Scientist: Which surface of the target does this nanobody cover?

Colleague: A largely acidic stretch along one helix of a bacterial four helix bundle protein, plus part of another helix and the loop leading into it.

Scientist: Here is the target: MKFTDLVVWQKSHKLFLDIVEDVEGFPRKRAADIIATQILRSSGSISANIAEGNGRHKGKEYEHYLIVARGSLTETENWLIKCKDLGYINKTIYEERNKIIDEILRMLNSLIGKIRRNKLS

And here is the starting nanobody: QVQLVETGGGLVQTGGSLRLSCKASGRSISDYGMGWFRQAPGKERDFVAKIYRLSGSTTYADSVKGRFTISRDNASNMVYLLMNNLKPEDTAVYYCAAAERGKGGLLPPDAYDYWGQGTQVTVSS

In silico complex, binder last:
């Protein structure tokens, strides 16, 4: 199965594209430039780590990359809170991103759990 | 410069449906974030819905969530607003709007650069 067939990858990729467009609306300020750099890196890492884990096929390595993806998801949430509080994105937009983040988190946790159960041999 | 023309407004009974269309010319809508706004008599222009340029992600005002659907067809240079389960409080002039790149996650009307002339929607009791 190719990583592009994974729903968790598809949602993470779409989240990245949403954030790219959100960043286009940031003011030209030092704080906004720093946050833009960080949130693009962290949100891009979610899907990148899912893809890398899928490509390795090994349960332990796959689990490792999914845990890294989960960390990047949480870091992305951190940056989104800052965007909302600074007025770089609207509160309604932030709440929609949060719902997608929760969906991705549940999918990552489910997949990690499946990998851990399959290692009992 | 993009020009926007709305059509599809009219009179409809409570519970009814309408589909608004926004025809763009001069430039491709693929270059813009697109949105719908409405203005009731004596009120400010309010956000209704937007659709993201890159992802196609949509955002709705709480008052229309679950009832309205924004969509776009880049090939025909059209944006649509499907309005279901209409209520008297939906009565307003509806405007299609386009935002230059770089207007992202902002919803207020001043984030939009180009506007149509509007189309009247009237929902009777």
């Amino acid at each position: 199965m190719k990583f592009t067939d994974l729903v968790v990858w598809q949602k993470s990729h779409k989240l990245f594209l949403d954030i790219v467009e959100d960043v286009e609306g940031f003011p030209r300020k030092r704080a906004a430039d720093i946050i833009a750099t960080q949130i693009l890196r962290s949100s891009g890492s979610i899907s990148a780590n899912i893809a890398e884990g899928n490509g390795r096929h090994k349960g332990k390595e796959y689990e490792h990359y999914l845990i890294v993806a989960r960390g990047s998801l949480t870091e992305t949430e951190n940056w989104l809170i800052k965007c909302k509080d600074l007025g770089y994105i609207n509160k309604t937009i932030y709440e929609e991103r949060n719902k997608i983040i929760d969906e991705i988190l549940r999918m990552l946790n489910s997949l990690i759990g499946k990998i851990r159960r399959n290692k009992l041999s | 410069q993009v020009q926007l023309v709305e059509t599809g407004g009219g009179l409809v009974q409570t519970g009814g449906s309408l589909r608004l269309s926004c025809k763009a010319s001069g430039r491709s809508i693929s270059d813009y974030g697109m949105g719908w706004f409405r203005q009731a008599p004596g009120k400010e222009r309010d956000f209704v819905a937007k659709i993201y340029r890159l992802s196609g992600s949509t955002t709705y005002a709480d008052s229309v969530k679950g009832r309205f659907t924004i969509s776009r067809d880049n090939a025909s240079n059209m944006v649509y607003l499907l309005m279901n389960n209409l209520k008297p409080e939906d009565t307003a002039v509806y405007y299609c709007a386009a935002a230059e790149r770089g207007k992202g996650g902002l919803l207020p009307p001043d984030a939009y650069d180009y506007w149509g002339q509007g189309t009247q929607v009237t929902v009777s009791s």

Numbering is sequential along each chain, with no antibody scheme. How do they meet?

Colleague: The structures and every shift in binding come from computation, not measurement. The binder's CDR2 lies across the target's Asp18, Glu21 and Asp22, reaching Glu96 and Arg97 on the other helix. CDR3 meets the target's Glu24, Asn90 and Ile93. Each mutant is compared with the working design, the best so far.

Scientist: What does p.Ser57Thr/p.Leu107Asp do?

Colleague: It comes out behind in the prediction. In CDR2, Thr57 keeps serine's hydrogen bond to target Asp18 and adds packing. In CDR3, Asp107 trades leucine's packing on target Asn90 and Ile93 for a hydrogen bond to Asn90, and binder Gly105 loses its backbone bond to that residue. A carboxylate may suit isoleucine's greasy surface poorly, but either edit could be responsible.

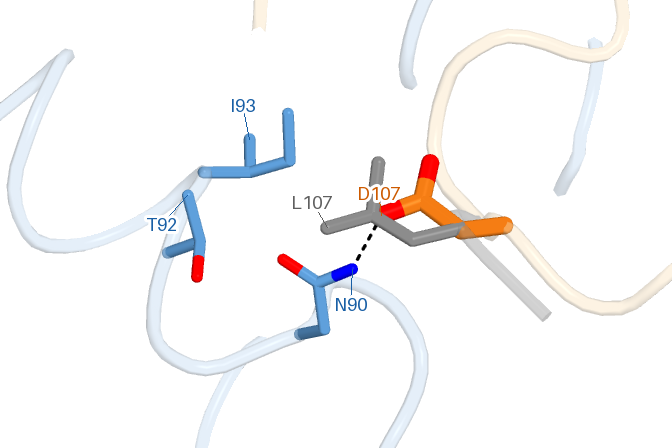
The p.Leu107Asp edit near target Asn90, Thr92 and Ile93, with the old side chain gray, the new one orange and target residues blue. In every panel, a dashed line is a polar contact in that particular model; some don't hold up in repeat predictions, and the text doesn't count them.

Scientist: And p.Leu107Gly alone?

Colleague: That is a poorer predicted binder. Without a side chain, position 107 only grazes target Asn90 and leaves Ile93. The Gly105 backbone bond goes too, as does some CDR2 packing, so leucine probably helps seat more than its own loop.

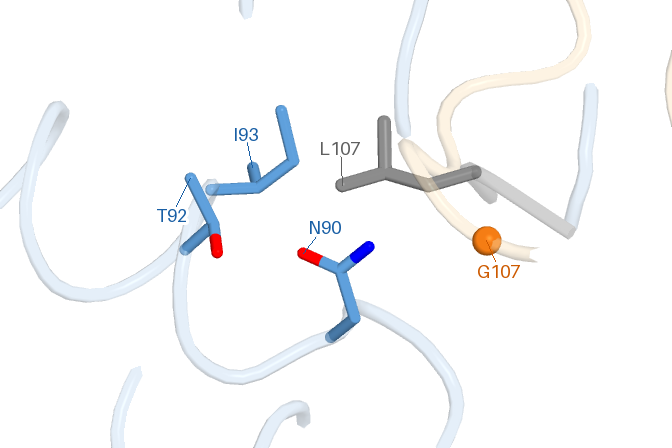
The p.Leu107Gly edit beside target Asn90, Thr92 and Ile93.

Scientist: What about p.Leu54Arg/p.Leu107Gly?

Colleague: It falls far behind in the prediction, with no reliable placement on the target. In CDR2, Leu54 normally rests against target Val20 while its backbone bonds to Glu21. Since the glycine alone costs less, arginine seems to add harm, at least in this pairing, despite the acids nearby.

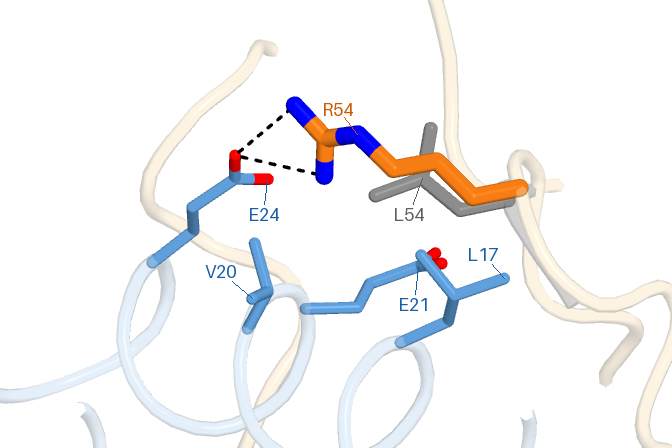
The p.Leu54Arg edit with target Leu17, Val20, Glu21 and Glu24.

Scientist: Next door in CDR2, how does p.Ser55Arg fare?

Colleague: It is predicted to destabilize the complex severely. Serine lies against target Lys14 and hydrogen-bonds to Asp18, whereas the arginine mutant has no dependable pose to inspect. My inference is that a long side chain fits badly here, however attractive its charge looks.

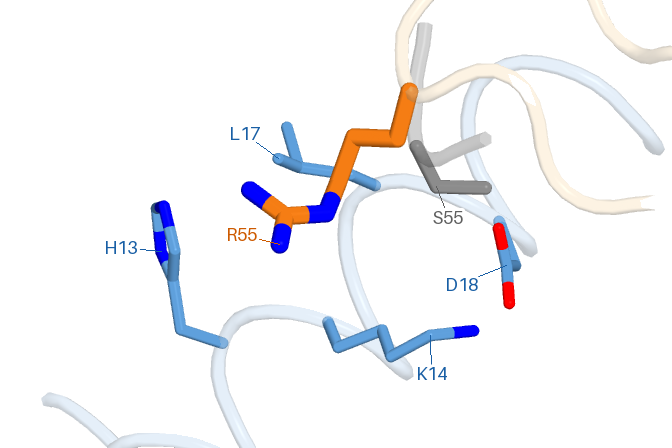
The p.Ser55Arg edit among target His13, Lys14, Leu17 and Asp18.

Scientist: And an uncharged one, p.Ser55Gln?

Colleague: A poorer predicted binder. Glutamine packs against target Lys14 and Leu17 and gains a backbone hydrogen bond to Lys14, but gives up the bond to Asp18. Binder Leu54 also slips off target Val20. The new contacts apparently cannot replace a small hydroxyl placed by the aspartate.

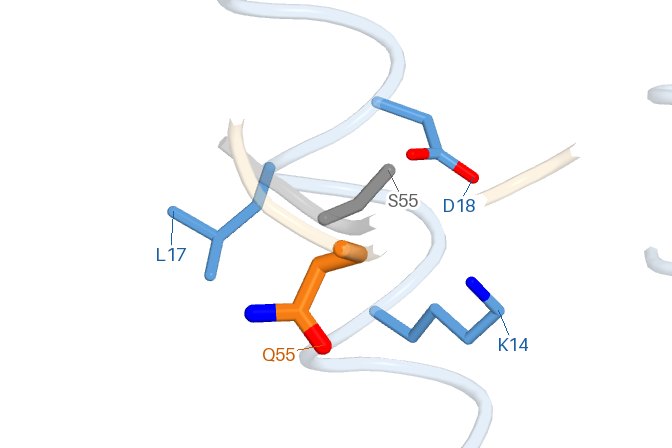
The p.Ser55Gln edit next to target Lys14, Leu17 and Asp18.

Scientist: What happens with p.Lys50Arg, also in CDR2?

Colleague: It comes out ahead in the prediction and becomes the working design. Lysine has no steady target contact, and arginine sits near target Arg97, a like charge that would ordinarily repel. Binder Ser55 shifts from target Lys14 onto Leu17 and Asp18, adding a backbone bond to Glu21. Binder Tyr52 loses its bond to Arg97 and its packing on Asp22. The loop may settle better, but the contacts offer no clear explanation.

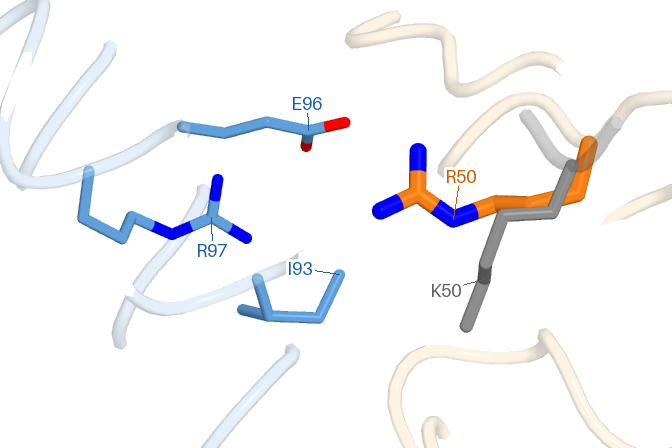
The p.Lys50Arg edit with target Ile93, Glu96 and Arg97.

Scientist: With Arg50 in place, what does p.Ser57Asn do?

Colleague: It is a much poorer predicted binder. Asparagine keeps the hydrogen bond to target Asp18 and packs against it, and new bonds link binder Tyr52 to target Arg97 and binder Gly102 to target Gly25. Those contacts don't account for the drop. Perhaps the larger amide is awkward where serine fits easily.

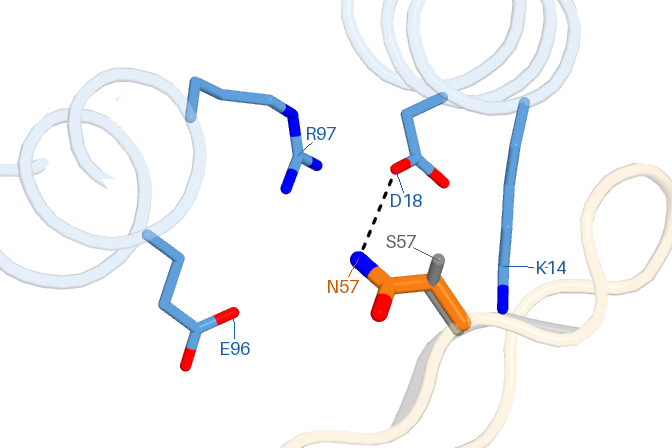
The p.Ser57Asn edit near target Lys14, Asp18, Glu96 and Arg97.

Scientist: Binder Ser55 now touches target Leu17. How about p.Ser55Leu?

Colleague: The prediction puts it far behind, without a trustworthy pose. Leucine cannot make serine's side-chain hydrogen bond to target Asp18, and it puts nonpolar bulk beside a carboxylate. Together with arginine and glutamine, that suggests this position needs to be small and polar.

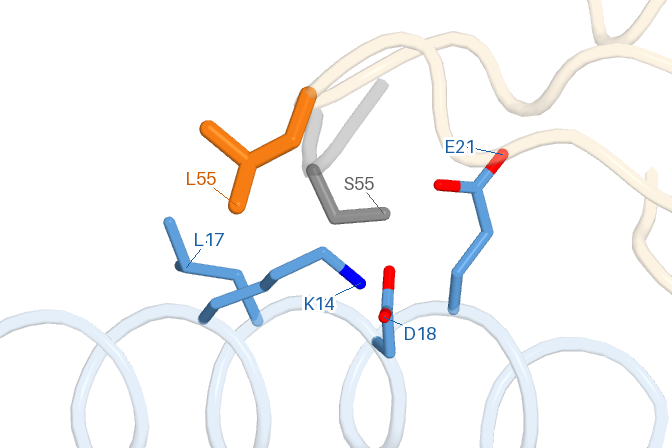
The p.Ser55Leu edit amid target Lys14, Leu17, Asp18 and Glu21.

Scientist: In CDR3, what comes of p.Arg101Lys/p.Pro108Glu?

Colleague: The pair is predicted to stabilize the complex, and both edits join the working design. Arg101 hydrogen-bonds to the backbone of target Glu24, whereas lysine only brushes that residue. Neither proline nor glutamate at 108 has a steady target contact. Elsewhere, binder Arg53 gains a salt bridge to target Glu21, and binder Leu107 packs on target Asn90 instead of Thr92. The benefit may be indirect, and I can't assign it to either edit.

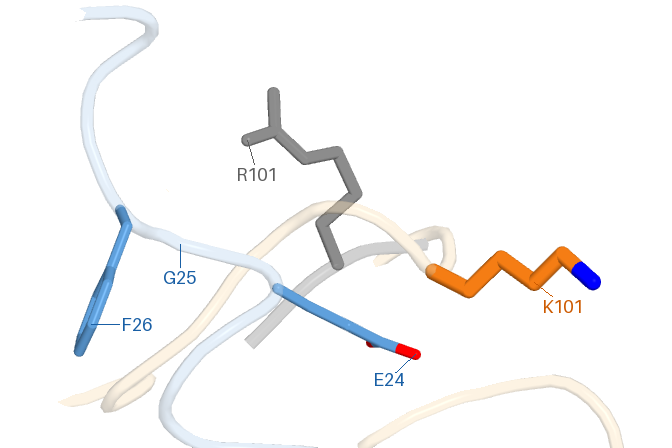
The p.Arg101Lys edit beside target Glu24, Gly25 and Phe26.

Scientist: From there, what about p.Tyr52Asn/p.Ser57Asn?

Colleague: It is predicted to destabilize the complex greatly. Tyrosine lies over target Asp18 and Glu21 and hydrogen-bonds to Asp22. Asn52 still touches Glu21 but bonds to Asp18 instead, as does Asn57. Binder Ser55 loses its packing on target Leu17 and Asp18 and its backbone bond to Glu21. This mutant alone cannot separate the two edits.

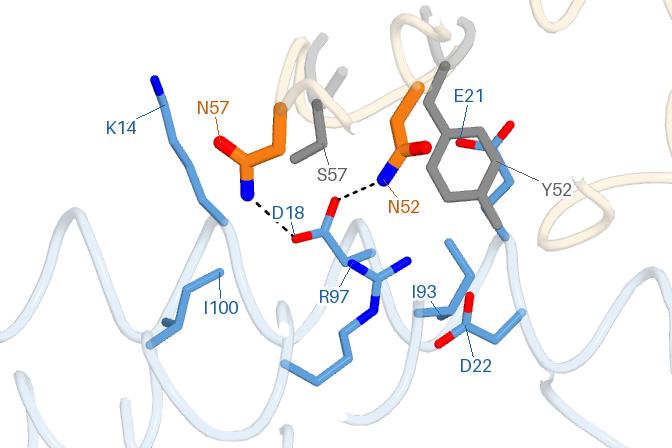
The p.Tyr52Asn and p.Ser57Asn edits with target Asp18, Glu21, Asp22 and Arg97.

Scientist: And p.Tyr52Asn by itself?

Colleague: Also far behind in the prediction, so that edit suffices for a large loss. Again the bond moves from target Asp22 to Asp18. Binder Arg53 loses its salt bridge to target Glu21, and binder Ser55 its backbone bond there. The ring probably provides breadth and reach across the acidic patch that a short amide lacks.

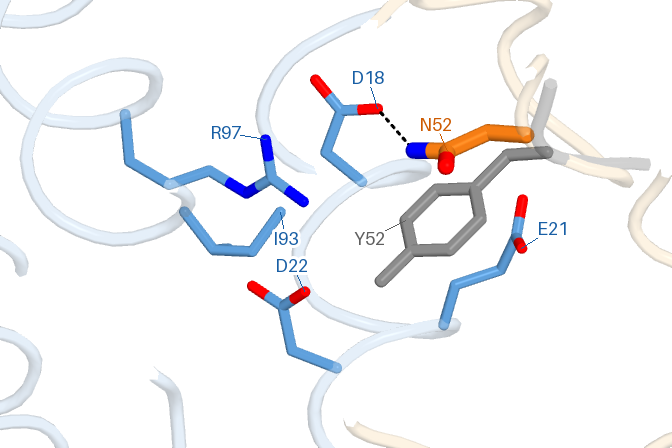
The p.Tyr52Asn edit near target Asp18, Glu21, Asp22, Ile93 and Arg97.

Scientist: How does p.Ser57Asn/p.Gly105Ser do?

Colleague: It is a far poorer predicted binder, and its position on the target is uncertain. In the working design, Ser57 bonds to target Asp18 and Gly105 scarcely meets target Ile93. Asn57 already carries a large cost on its own in the earlier design, so this says little about Ser105.

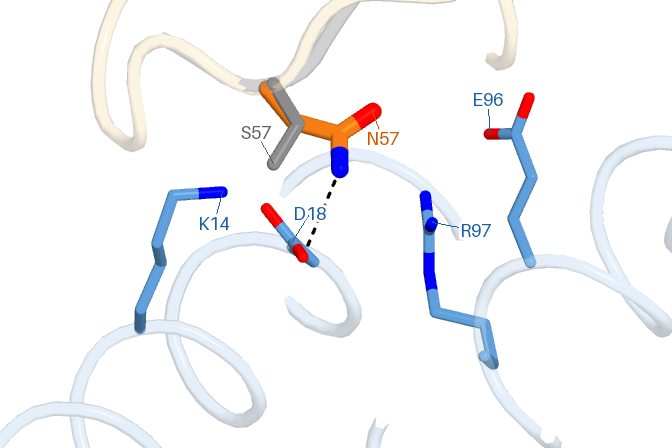
The p.Ser57Asn edit with target Lys14, Asp18, Glu96 and Arg97.

Scientist: What about swapping isomers, with p.Leu107Ile?

Colleague: That comes out behind in the prediction. Leucine covers target Asn90 and Ile93, while isoleucine covers Thr92 and Ile93. Both are hydrophobic, but isoleucine branches nearer the backbone, so shape seems to matter as well.

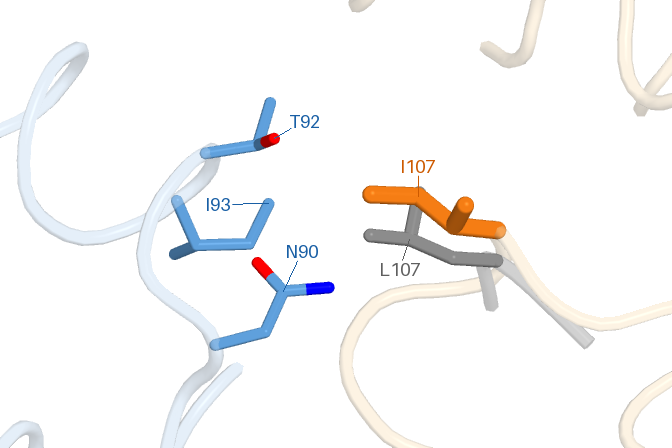
The p.Leu107Ile edit against target Asn90, Thr92 and Ile93.

Scientist: And the combination p.Tyr52Asn/p.Leu107Ile?

Colleague: It is predicted to destabilize the complex heavily. Asn52 again bonds to target Asp18 rather than Asp22, and binder Arg53 loses its bridge to target Glu21. Ile107 touches target Asn90 but not Ile93. Judging by the single mutants, losing tyrosine is probably the bigger cost.

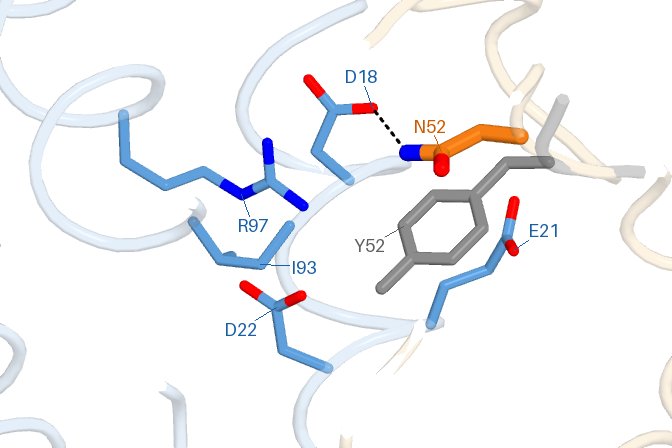
The p.Tyr52Asn edit among target Asp18, Glu21, Asp22, Ile93 and Arg97.

Scientist: What does p.Ser57Gln/p.Gly104Lys give?

Colleague: A much poorer predicted binder, with no convincing pose. Gly104, in CDR3, skims target Glu21, Asp22, Glu24 and Gly25, so lysine could have the right charge but too little room. Glutamine also enlarges the serine that bonds to target Asp18. Either could be the cause.

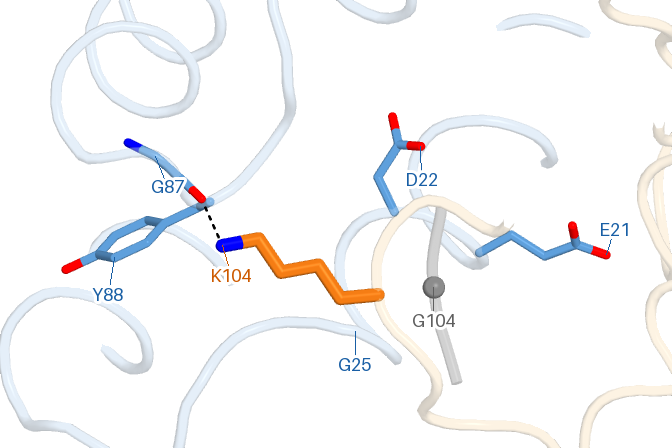
The p.Gly104Lys edit near target Glu21, Asp22, Gly25, Gly87 and Tyr88.

Scientist: And p.Gly105Ser/p.Leu107Ile?

Colleague: The prediction places it behind. Ser105 packs against target Ile93, which glycine hardly reaches, while Ile107 keeps Ile93 but loses target Asn90. The outcome resembles that of isoleucine alone, so serine offers no evident rescue.

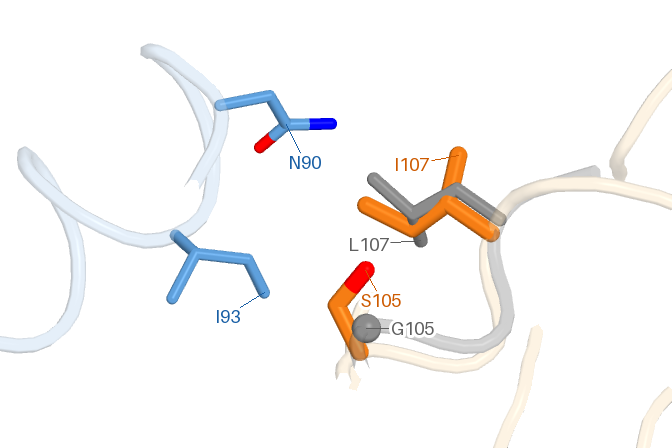
The p.Gly105Ser and p.Leu107Ile edits beside target Asn90 and Ile93.

Scientist: In CDR2, what does p.Thr59Ile do?

Colleague: It comes out about level in the prediction, and the working design stays. Isoleucine keeps threonine's packing on target Glu96 but not its hydrogen bond. The salt bridge to target Glu21 passes from binder Arg53 to Arg50, and binder Tyr52 regains its bond to target Arg97. Either the Glu96 bond matters little or these shifts offset its loss.

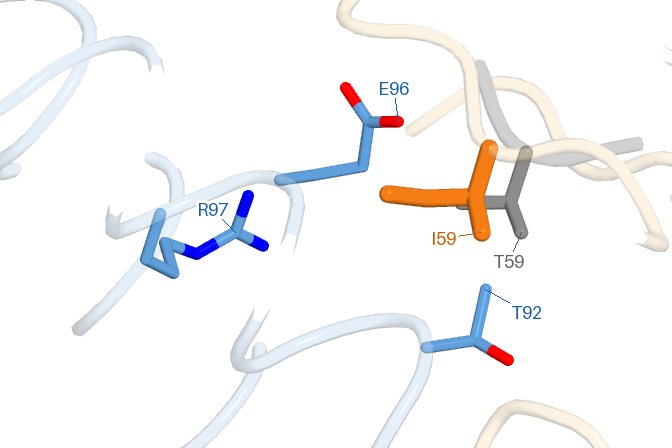
The p.Thr59Ile edit with target Thr92, Glu96 and Arg97.

Scientist: Which design is best overall?

Colleague: The one carrying p.Lys50Arg/p.Arg101Lys/p.Pro108Glu, a better predicted binder than the start, with a confidently modelled interface. Its sequence is: QVQLVETGGGLVQTGGSLRLSCKASGRSISDYGMGWFRQAPGKERDFVARIYRLSGSTTYADSVKGRFTISRDNASNMVYLLMNNLKPEDTAVYYCAAAEKGKGGLLEPDAYDYWGQGTQVTVSS

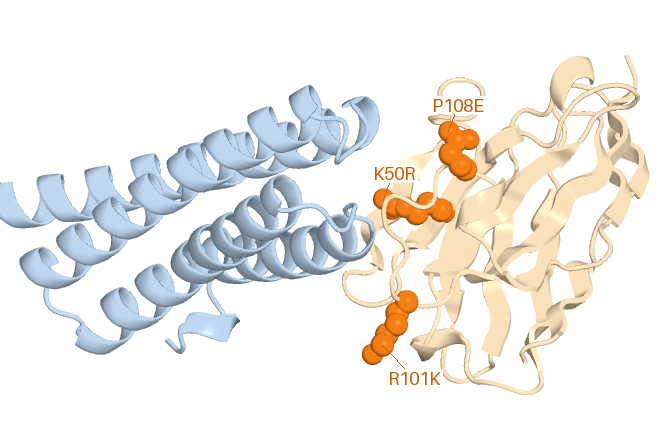
The final complex, with the target pale blue, the binder pale orange and side chains that differ from the start as orange spheres.

Scientist: So what does this target want from a binder?

Colleague: The predictions favor a CDR2 fitted closely to the target's acidic helix. On the binder, that means tyrosine at 52 spanning target Asp18, Glu21 and Asp22, and small serines at 55 and 57 bonding to Asp18. Arg53 bridges target Glu21 and Glu24, and the backbone from 53 to 55 bonds to Glu21. In CDR3, leucine is preferred at 107, against target Asn90 and Ile93. Arg50 and the Lys101 and Glu108 pair are favored too, apparently indirectly, while 59 accepts threonine or isoleucine.

The predictions argue against enlarging either serine, shrinking the tyrosine or replacing Leu107, even with its isomer. They also urge caution about adding positive charge simply because the surface is acidic, since the mutants with arginine at 54 or 55, or lysine at 104, all lack a reliable pose.